Interviewer: The target is an FCD domain-containing protein from Paracoccus: MTSDPKTLLDLFEALAEIEALCATLAAQRARASDLRRLEDALRRMEVAAPPEYPQLNLDFHDRVCRMSRNGELARLACGLRHRLAPLRHVQLAHADRQERSMREHQALVDAIGVRDGPLAGSIMRAHQRIAMREVLFLHEPSAV

The starting design is a 63-residue minibinder: MRRYLSGFSRRKWKALRRMFSFLSDEELLDFVADQGYHNPDELTQEDFEDILDALERIREERR

Co-folded model of the target and the binder:
């Protein structure tokens, strides 16, 4: 993973917008069985040991994107997400970040469950922007 | 351009409370009012995006 700040900003911006669109479409297109599986994924994350959480987070986001029922969007999101995964794993190793992340995930799942596409998209975009800001903060070597 | 979806404001407010639960309800209402929004039942999608952007900056100022 390159440490160039512009490349990181570009990656996060692209991921945030593509996953927001995926969440919007997921709210519109998910079947009842998809919603049940998403809720199960969320519960698994809620009880996960801290070292398990980063991988479960990748799996959760992949599921949301596949629920868009657009294979091309899901593939693009998957590629971007995996390029950022090493930095996200470091960020997500902190238990207080995992707790905040879970609140964001719960809000997203609730919006998808009630079929509110615009709300689901907005929550996903904000979730990714929050992650971006925290990764960039941790990436600066001058921070104590 | 759509500014508003009927019945949407209640869900937006619930989402804000969940995502930013480190703020009390009073603190969240005060913050939202400082952005110019005094009635959670009247938030448009654009209003919600603006509030989210401002709240995201608060999270950045915490460790």
């Amino acid at each position: 993973m390159t440490s160039d700040p512009k490349t990181l900003l570009d990656l996060f911006e692209a991921l945030a917008e593509i996953e927001a669109l995926c969440a919007t479409l997921a709210a519109q297109r998910a079947r009842a069985s998809d919603l049940r599986r998403l809720e199960d994924a969320l519960r698994r994350m809620e009880v996960a040991a801290p070292p398990e959480y980063p991988q479960l987070n990748l799996d959760f986001h992949d599921r949301v994107c596949r629920m868009s029922r657009n294979g091309e969007l899901a593939r693009l999101a998957c590629g971007l997400r995996h390029r950022l995964a090493p930095l996200r794993h470091v960020q997500l190793a902190h238990a207080d970040r995992q707790e905040r992340s879970m609140r964001e995930h719960q809000a997203l799942v609730d919006a998808i469950g009630v079929r509110d596409g615009p709300l689901a998209g907005s929550i996903m975009r904000a979730h990714q922007r929050i992650a971006m800001r925290e990764v960039l903060f941790l990436h600066e070597p001058s921070a104590v | 351009m759509r500014r508003y979806l009927s019945g949407f404001s209640r869900r937006k407010w619930k989402a804000l409370r969940r995502m930013f639960s480190f703020l009390s309800d009073e603190e969240l209402l005060d913050f939202v009012a400082d952005q110019g929004y005094h009635n959670p039942d009247e938030l448009t999608q654009e209003d919600f995006e603006d509030i989210l952007d401002a709240l995201e900056r608060i999270r950045e100022e915490r460790r």

How does it sit?

Designer: Its first and third helices lie against a largely helical, arginine-rich surface. Met19, Phe48 and Leu52 supply hydrophobic contacts, while charged side chains form salt bridges around them. Residues numbered up to 63 are the binder's, and higher numbers here are the target's. All structures and binding effects are computed from models, not measured.

Interviewer: The first trial is R59E. What does that do?

Designer: Arg59, in helix 3, touches Ile130 and pairs with Glu104, but crowds the target's Arg97, Arg100 and Arg103. The replacement is predicted to be helpful and becomes the current lead. Glu59 pairs with Arg100, and Glu56 gains a bridge to Arg129. Relieving positive-charge repulsion probably outweighs the new proximity to Glu104 and Glu134.

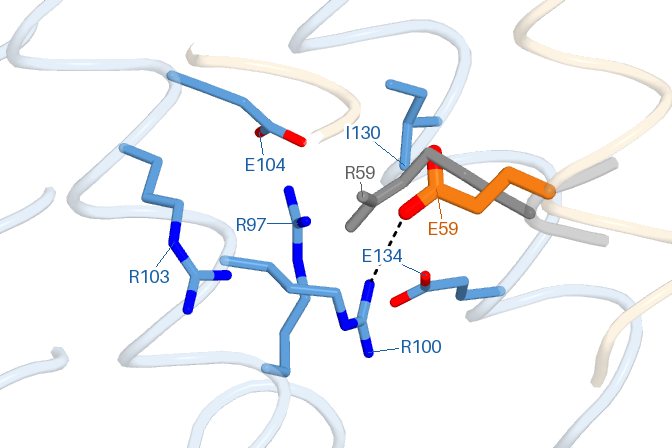
R59E near Arg100, Arg103 and Glu104, with the old side chain gray, the new one orange and target residues blue. Dashes in these pictures mark polar contacts in a single prediction; a bond that most other predictions lack is treated as absent in the text.

Interviewer: What about R18S+Q45M?

Designer: Arg18, in helix 1, lies against Arg103, Gln106 and Ala107 and pairs with Asp110. Gln45, in helix 3, hydrogen-bonds to Ser122 and the Pro118 backbone. The variant scores far below the current lead, with no reliable placement. Serine lacks arginine's reach and methionine lacks glutamine's amide, so either could be responsible.

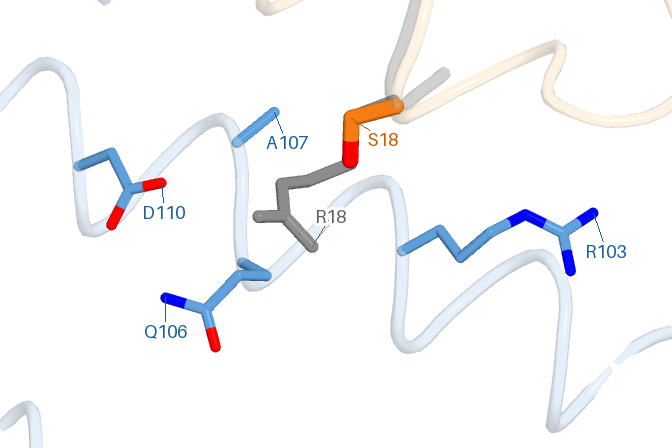
R18S beside Gln106, Ala107 and Asp110.

Interviewer: And F8R?

Designer: Phe8, in helix 1, has no consistent target contact. The replacement is predicted to be harmless but no improvement, and is not kept. Arg8 finds no steady partner either.

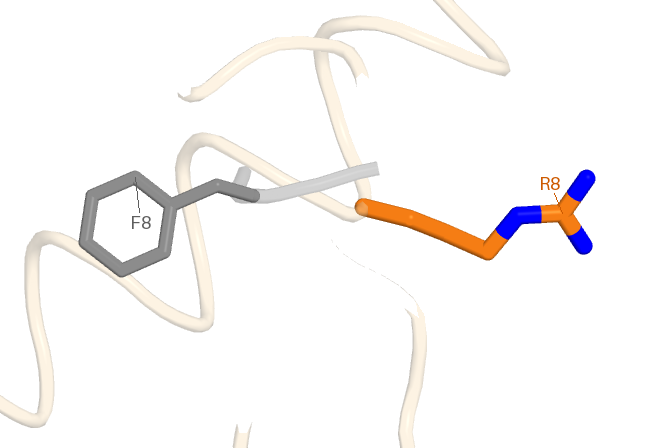
F8R, with the old binder laid onto the new pose and no target residue close enough to draw.

Interviewer: How does Q45P fare?

Designer: Gln45 rests on Pro118 while making its two hydrogen bonds. This variant is predicted to bind more weakly. Pro45 loses steady contact, and Glu49 replaces Asp53 as Arg129's partner. The likely cost is the missing amide, which proline cannot imitate.

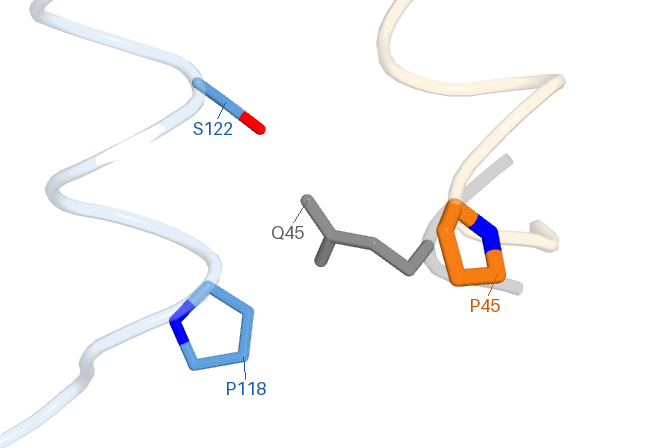
Q45P beside Pro118 and Ser122.

Interviewer: What happens with R18G+F20V+E49L?

Designer: Arg18 pairs with Asp110, loop residue Phe20 touches Ile130, and Glu49 in helix 3 bonds to Ser122 and Arg125. The calculation strongly disfavors the combination and finds no dependable pose. Two charged contacts and an aromatic ring are removed together, so their shares are unknown.

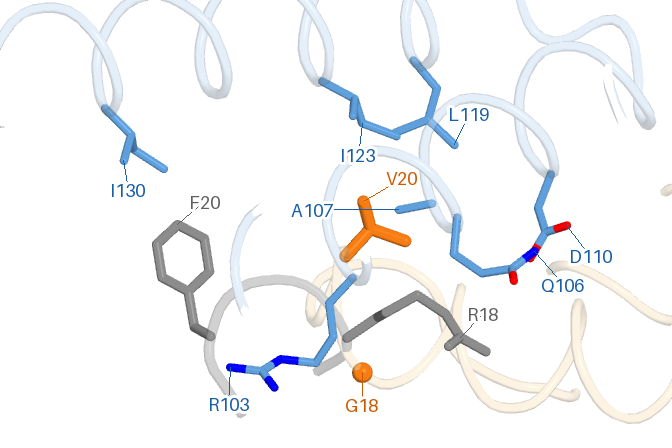
R18G and F20V with Ala107, Asp110, Ile123 and Ile130.

Interviewer: And F48L+R62T?

Designer: Both are in helix 3: Phe48 covers Leu119 and Ser122, while Arg62 has no regular partner. The pair underperforms in silico. Leu48 only grazes those residues, Thr62 stays unengaged, and Asp53 loses its bridge to Arg133. Reduced packing at 48 is plausible, though not isolated.

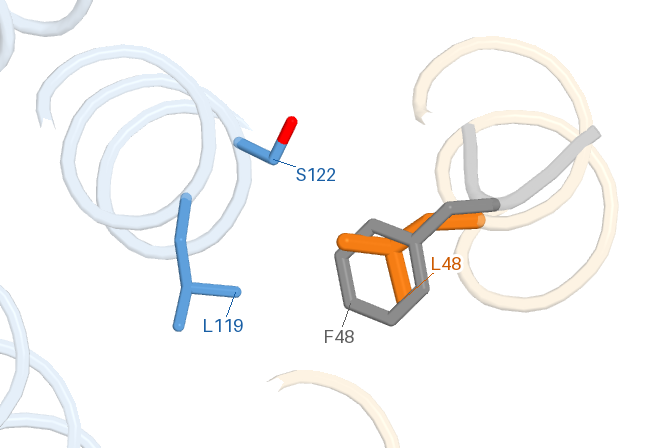
F48L beside Leu119 and Ser122.

Interviewer: What about L52D+E59R?

Designer: Leu52 sits against Ser122 and Ala126, and Glu59 pairs with Arg100. Together the replacements are predicted to be very harmful, leaving the placement uncertain. Arginine is already the poorer choice at 59, and burying aspartate against alanine may add a penalty for shedding water.

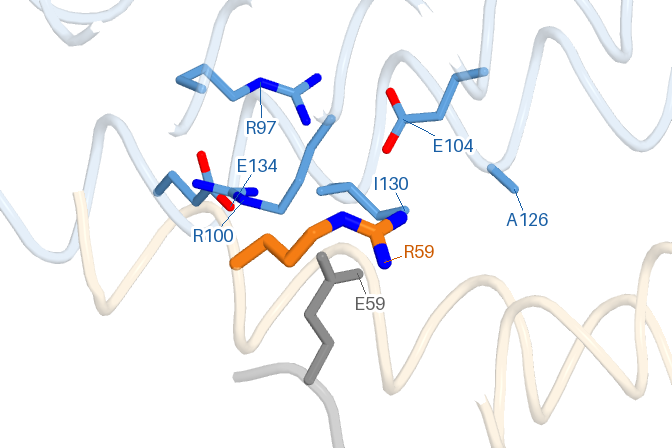
E59R near Arg97, Arg100 and Glu104, with the variant laid onto the earlier design's pose.

Interviewer: Next is F8R+L52V+E60R.

Designer: Phe8 is unengaged, Leu52 touches Ser122 and Ala126, and Glu60 in helix 3 pairs with Arg133. The variant is predicted to bind much more tightly and becomes the current lead. Arg8 now pairs with Asp116, Val52 keeps the Ala126 contact, and Arg60 sits near Arg133 despite their like charges. Phe48 reaches Ile123 as Ala15 and Met19 leave it, while Glu59 and the Met19 backbone engage Arg103. The binder may be settling differently, but no single replacement can take credit, and F8R alone was neutral.

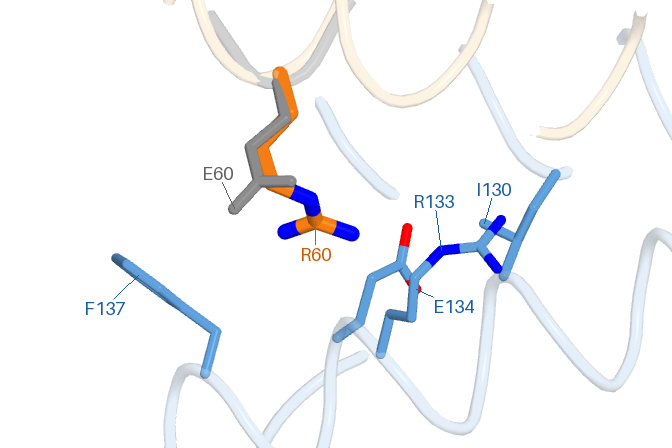
E60R near Arg133 and Glu134, with the old binder laid onto the new pose.

Interviewer: How does R18G+E49V compare?

Designer: Arg18 spans Gln106, Ala107 and Asp110, and Glu49 holds Ser122 and Arg125. The variant falls far below the current lead in the calculation and has no trustworthy pose. Each helix loses a salt-bridging residue, and glycine may also loosen helix 1.

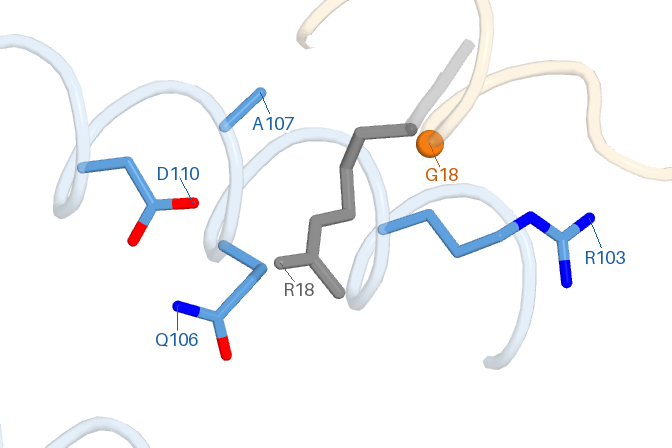
R18G beside Gln106, Ala107 and Asp110.

Interviewer: And R18Y+V52Y+R63S?

Designer: Arg18 has those same partners, Val52 meets Ala126, and the terminal Arg63 leans on Arg100. Predicted binding is much weaker, with no clear placement. Tyrosine cannot form a salt bridge at 18 and may be too bulky at 52, but the effects cannot be separated.

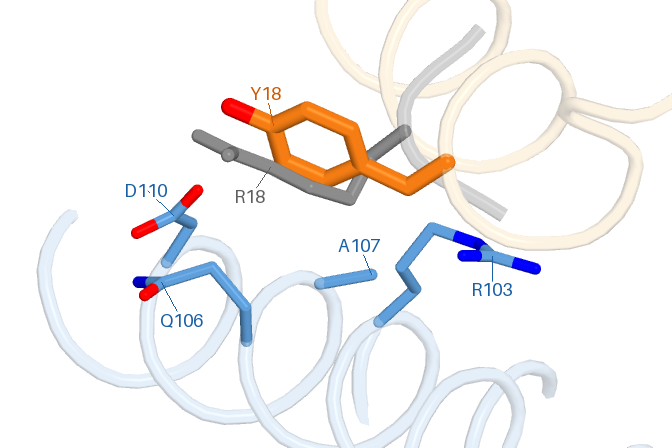
R18Y beside Gln106, Ala107 and Asp110.

Interviewer: What does R60Y+R63K do?

Designer: Both arginines sit near like charges, Arg60 by Arg133 and Arg63 by Arg100. The pair underperforms badly in silico. Both new residues touch Phe137, Tyr60 rests on Arg133, and Lys63 pairs with Glu134. However, Glu59 and the Met19 backbone release Arg103, which may matter more than those gains, even though Ser21 bonds to it instead.

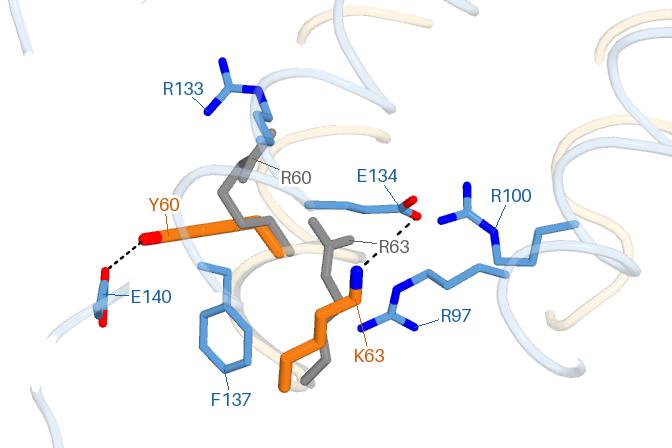
R60Y and R63K near Arg100, Arg133, Glu134 and Phe137, with the old binder laid onto the new pose.

Interviewer: What about M19F+E56Q?

Designer: Met19, in helix 1, lies on Glu104 and Ala107, with its backbone bonded to Arg103. Glu56, in helix 3, touches Ile130 and pairs with Arg133. This combination is heavily disfavored by the calculation. Phe19 reaches Ile123, Ala126 and Ile130 but loses the backbone bond, and Gln56 cannot keep the salt bridge. Glu59 also loses Arg103. Extra hydrophobic contact apparently fails to cover the losses.

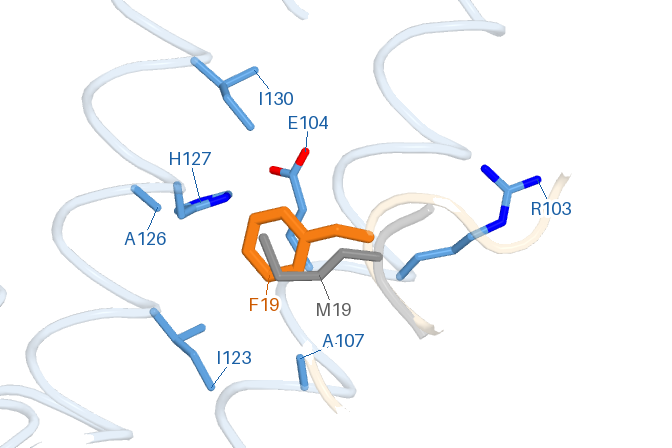
M19F among Glu104, Ala107, Ile123, Ala126 and Ile130.

Interviewer: And Q45K+R63D?

Designer: Gln45 bonds to Pro118 and Ser122, and Arg63 lies against Arg100. The variant scores far lower than the current lead. Asp63 gains a salt bridge to Arg100, but Lys45 just brushes Ser122. Losing the glutamine's bonds could explain this, although the charge reversal may contribute.

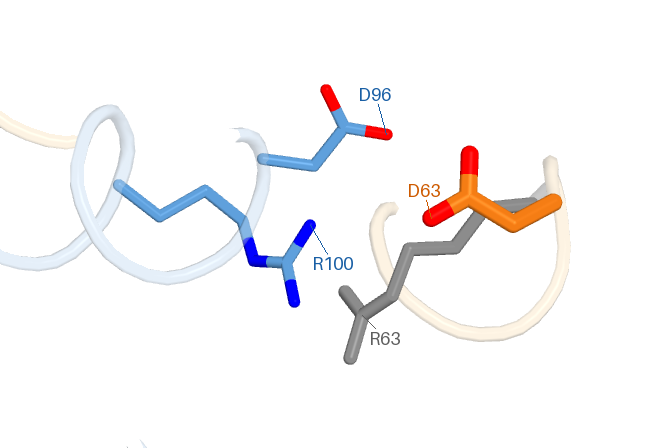
R63D near Asp96 and Arg100.

Interviewer: What does Q45P do in the current lead?

Designer: Gln45 has the same contacts as at its earlier test, and proline is again predicted to be harmful. Pro45 scarcely reaches Ser122, and Arg63 slips off Arg100. The same result in two backgrounds supports a role for the glutamine's hydrogen bonds.

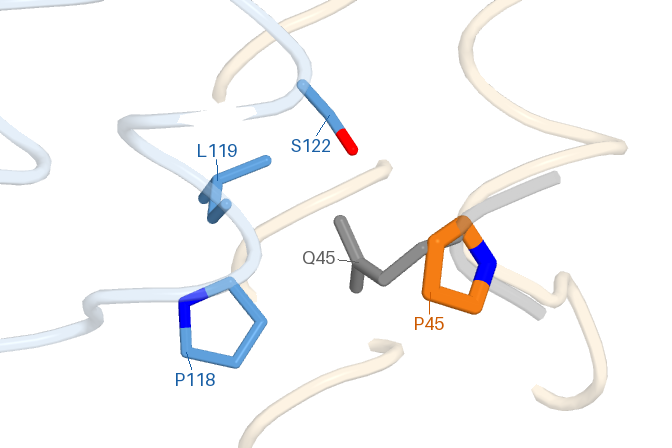
Q45P beside Pro118, Leu119 and Ser122.

Interviewer: How about G7E+S21P?

Designer: Gly7, in helix 1, makes no lasting contact, and loop residue Ser21 only skims Arg103. The pair outperforms the current lead in silico and takes its place. Pro21 rests against Arg103, while Glu7 has no steady partner. Proline might stiffen the loop and glutamate might stabilize the helix, but neither is tested alone.

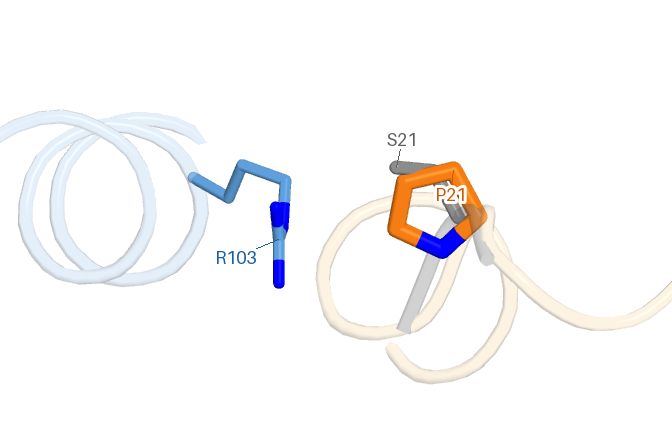
S21P beside Arg103.

Interviewer: And M19Y?

Designer: Met19 still lies on Glu104 and Ala107 and bonds to Arg103 through its backbone. Tyrosine is predicted to be very harmful, and no convincing pose emerges. A rigid ring probably fits less well than flexible methionine, consistent with the earlier phenylalanine variant.

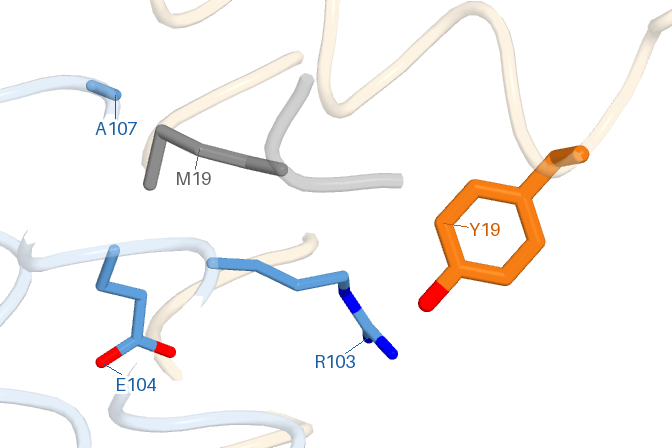
M19Y near Arg103, Glu104 and Ala107, with the variant laid onto the earlier design's pose.

Interviewer: Which design comes out best overall?

Designer: The one carrying G7E+F8R+S21P+L52V+R59E+E60R. It scores far above the start, and its interface is confidently predicted. Its sequence is: MRRYLSERSRRKWKALRRMFPFLSDEELLDFVADQGYHNPDELTQEDFEDIVDALERIERERR

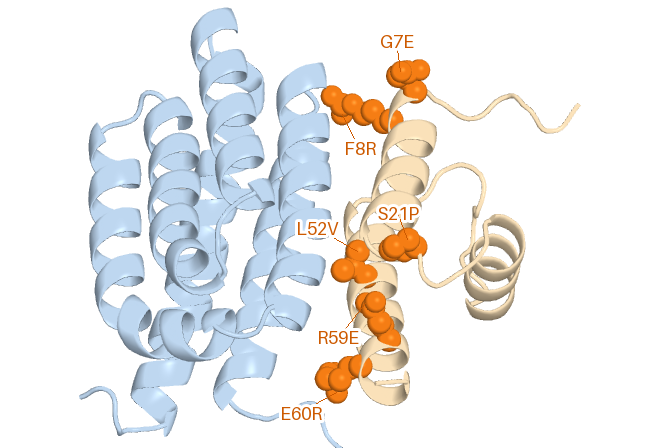
The whole final complex, with the target pale blue, the binder pale orange and side chains that differ from the start as orange spheres.

Interviewer: So what does this target want from a binder?

Designer: The predictions favor a snug hydrophobic center: flexible Met19 against Ala107, aromatic Phe48 over Leu119 and Ile123, and compact Val52 on Ala126. Beside it, they favor Gln45 hydrogen-bonding to Pro118 and Ser122.

Acidic side chains along helix 3 meet the target's arginines: Glu49 pairs with Arg125 and Arg129, Asp53 and Glu56 with Arg133, and Glu59 with Arg103. On helix 1, Arg11 pairs with Asp116, Arg8 rests on Pro118, and Arg18 lies along Gln106 and Ala107, although its Asp110 bridge is absent from the final model. Pro21 covers Arg103 from the loop.

The clearest things to avoid are tyrosine at 19, proline at 45 and arginine at 59. Replacing Arg18, Phe48 or Glu49, or putting aspartate or tyrosine at 52, is also disfavored, but only in combinations. Charge matching alone is an incomplete guide, since the best design tolerates Arg60 and Arg63 beside target arginines.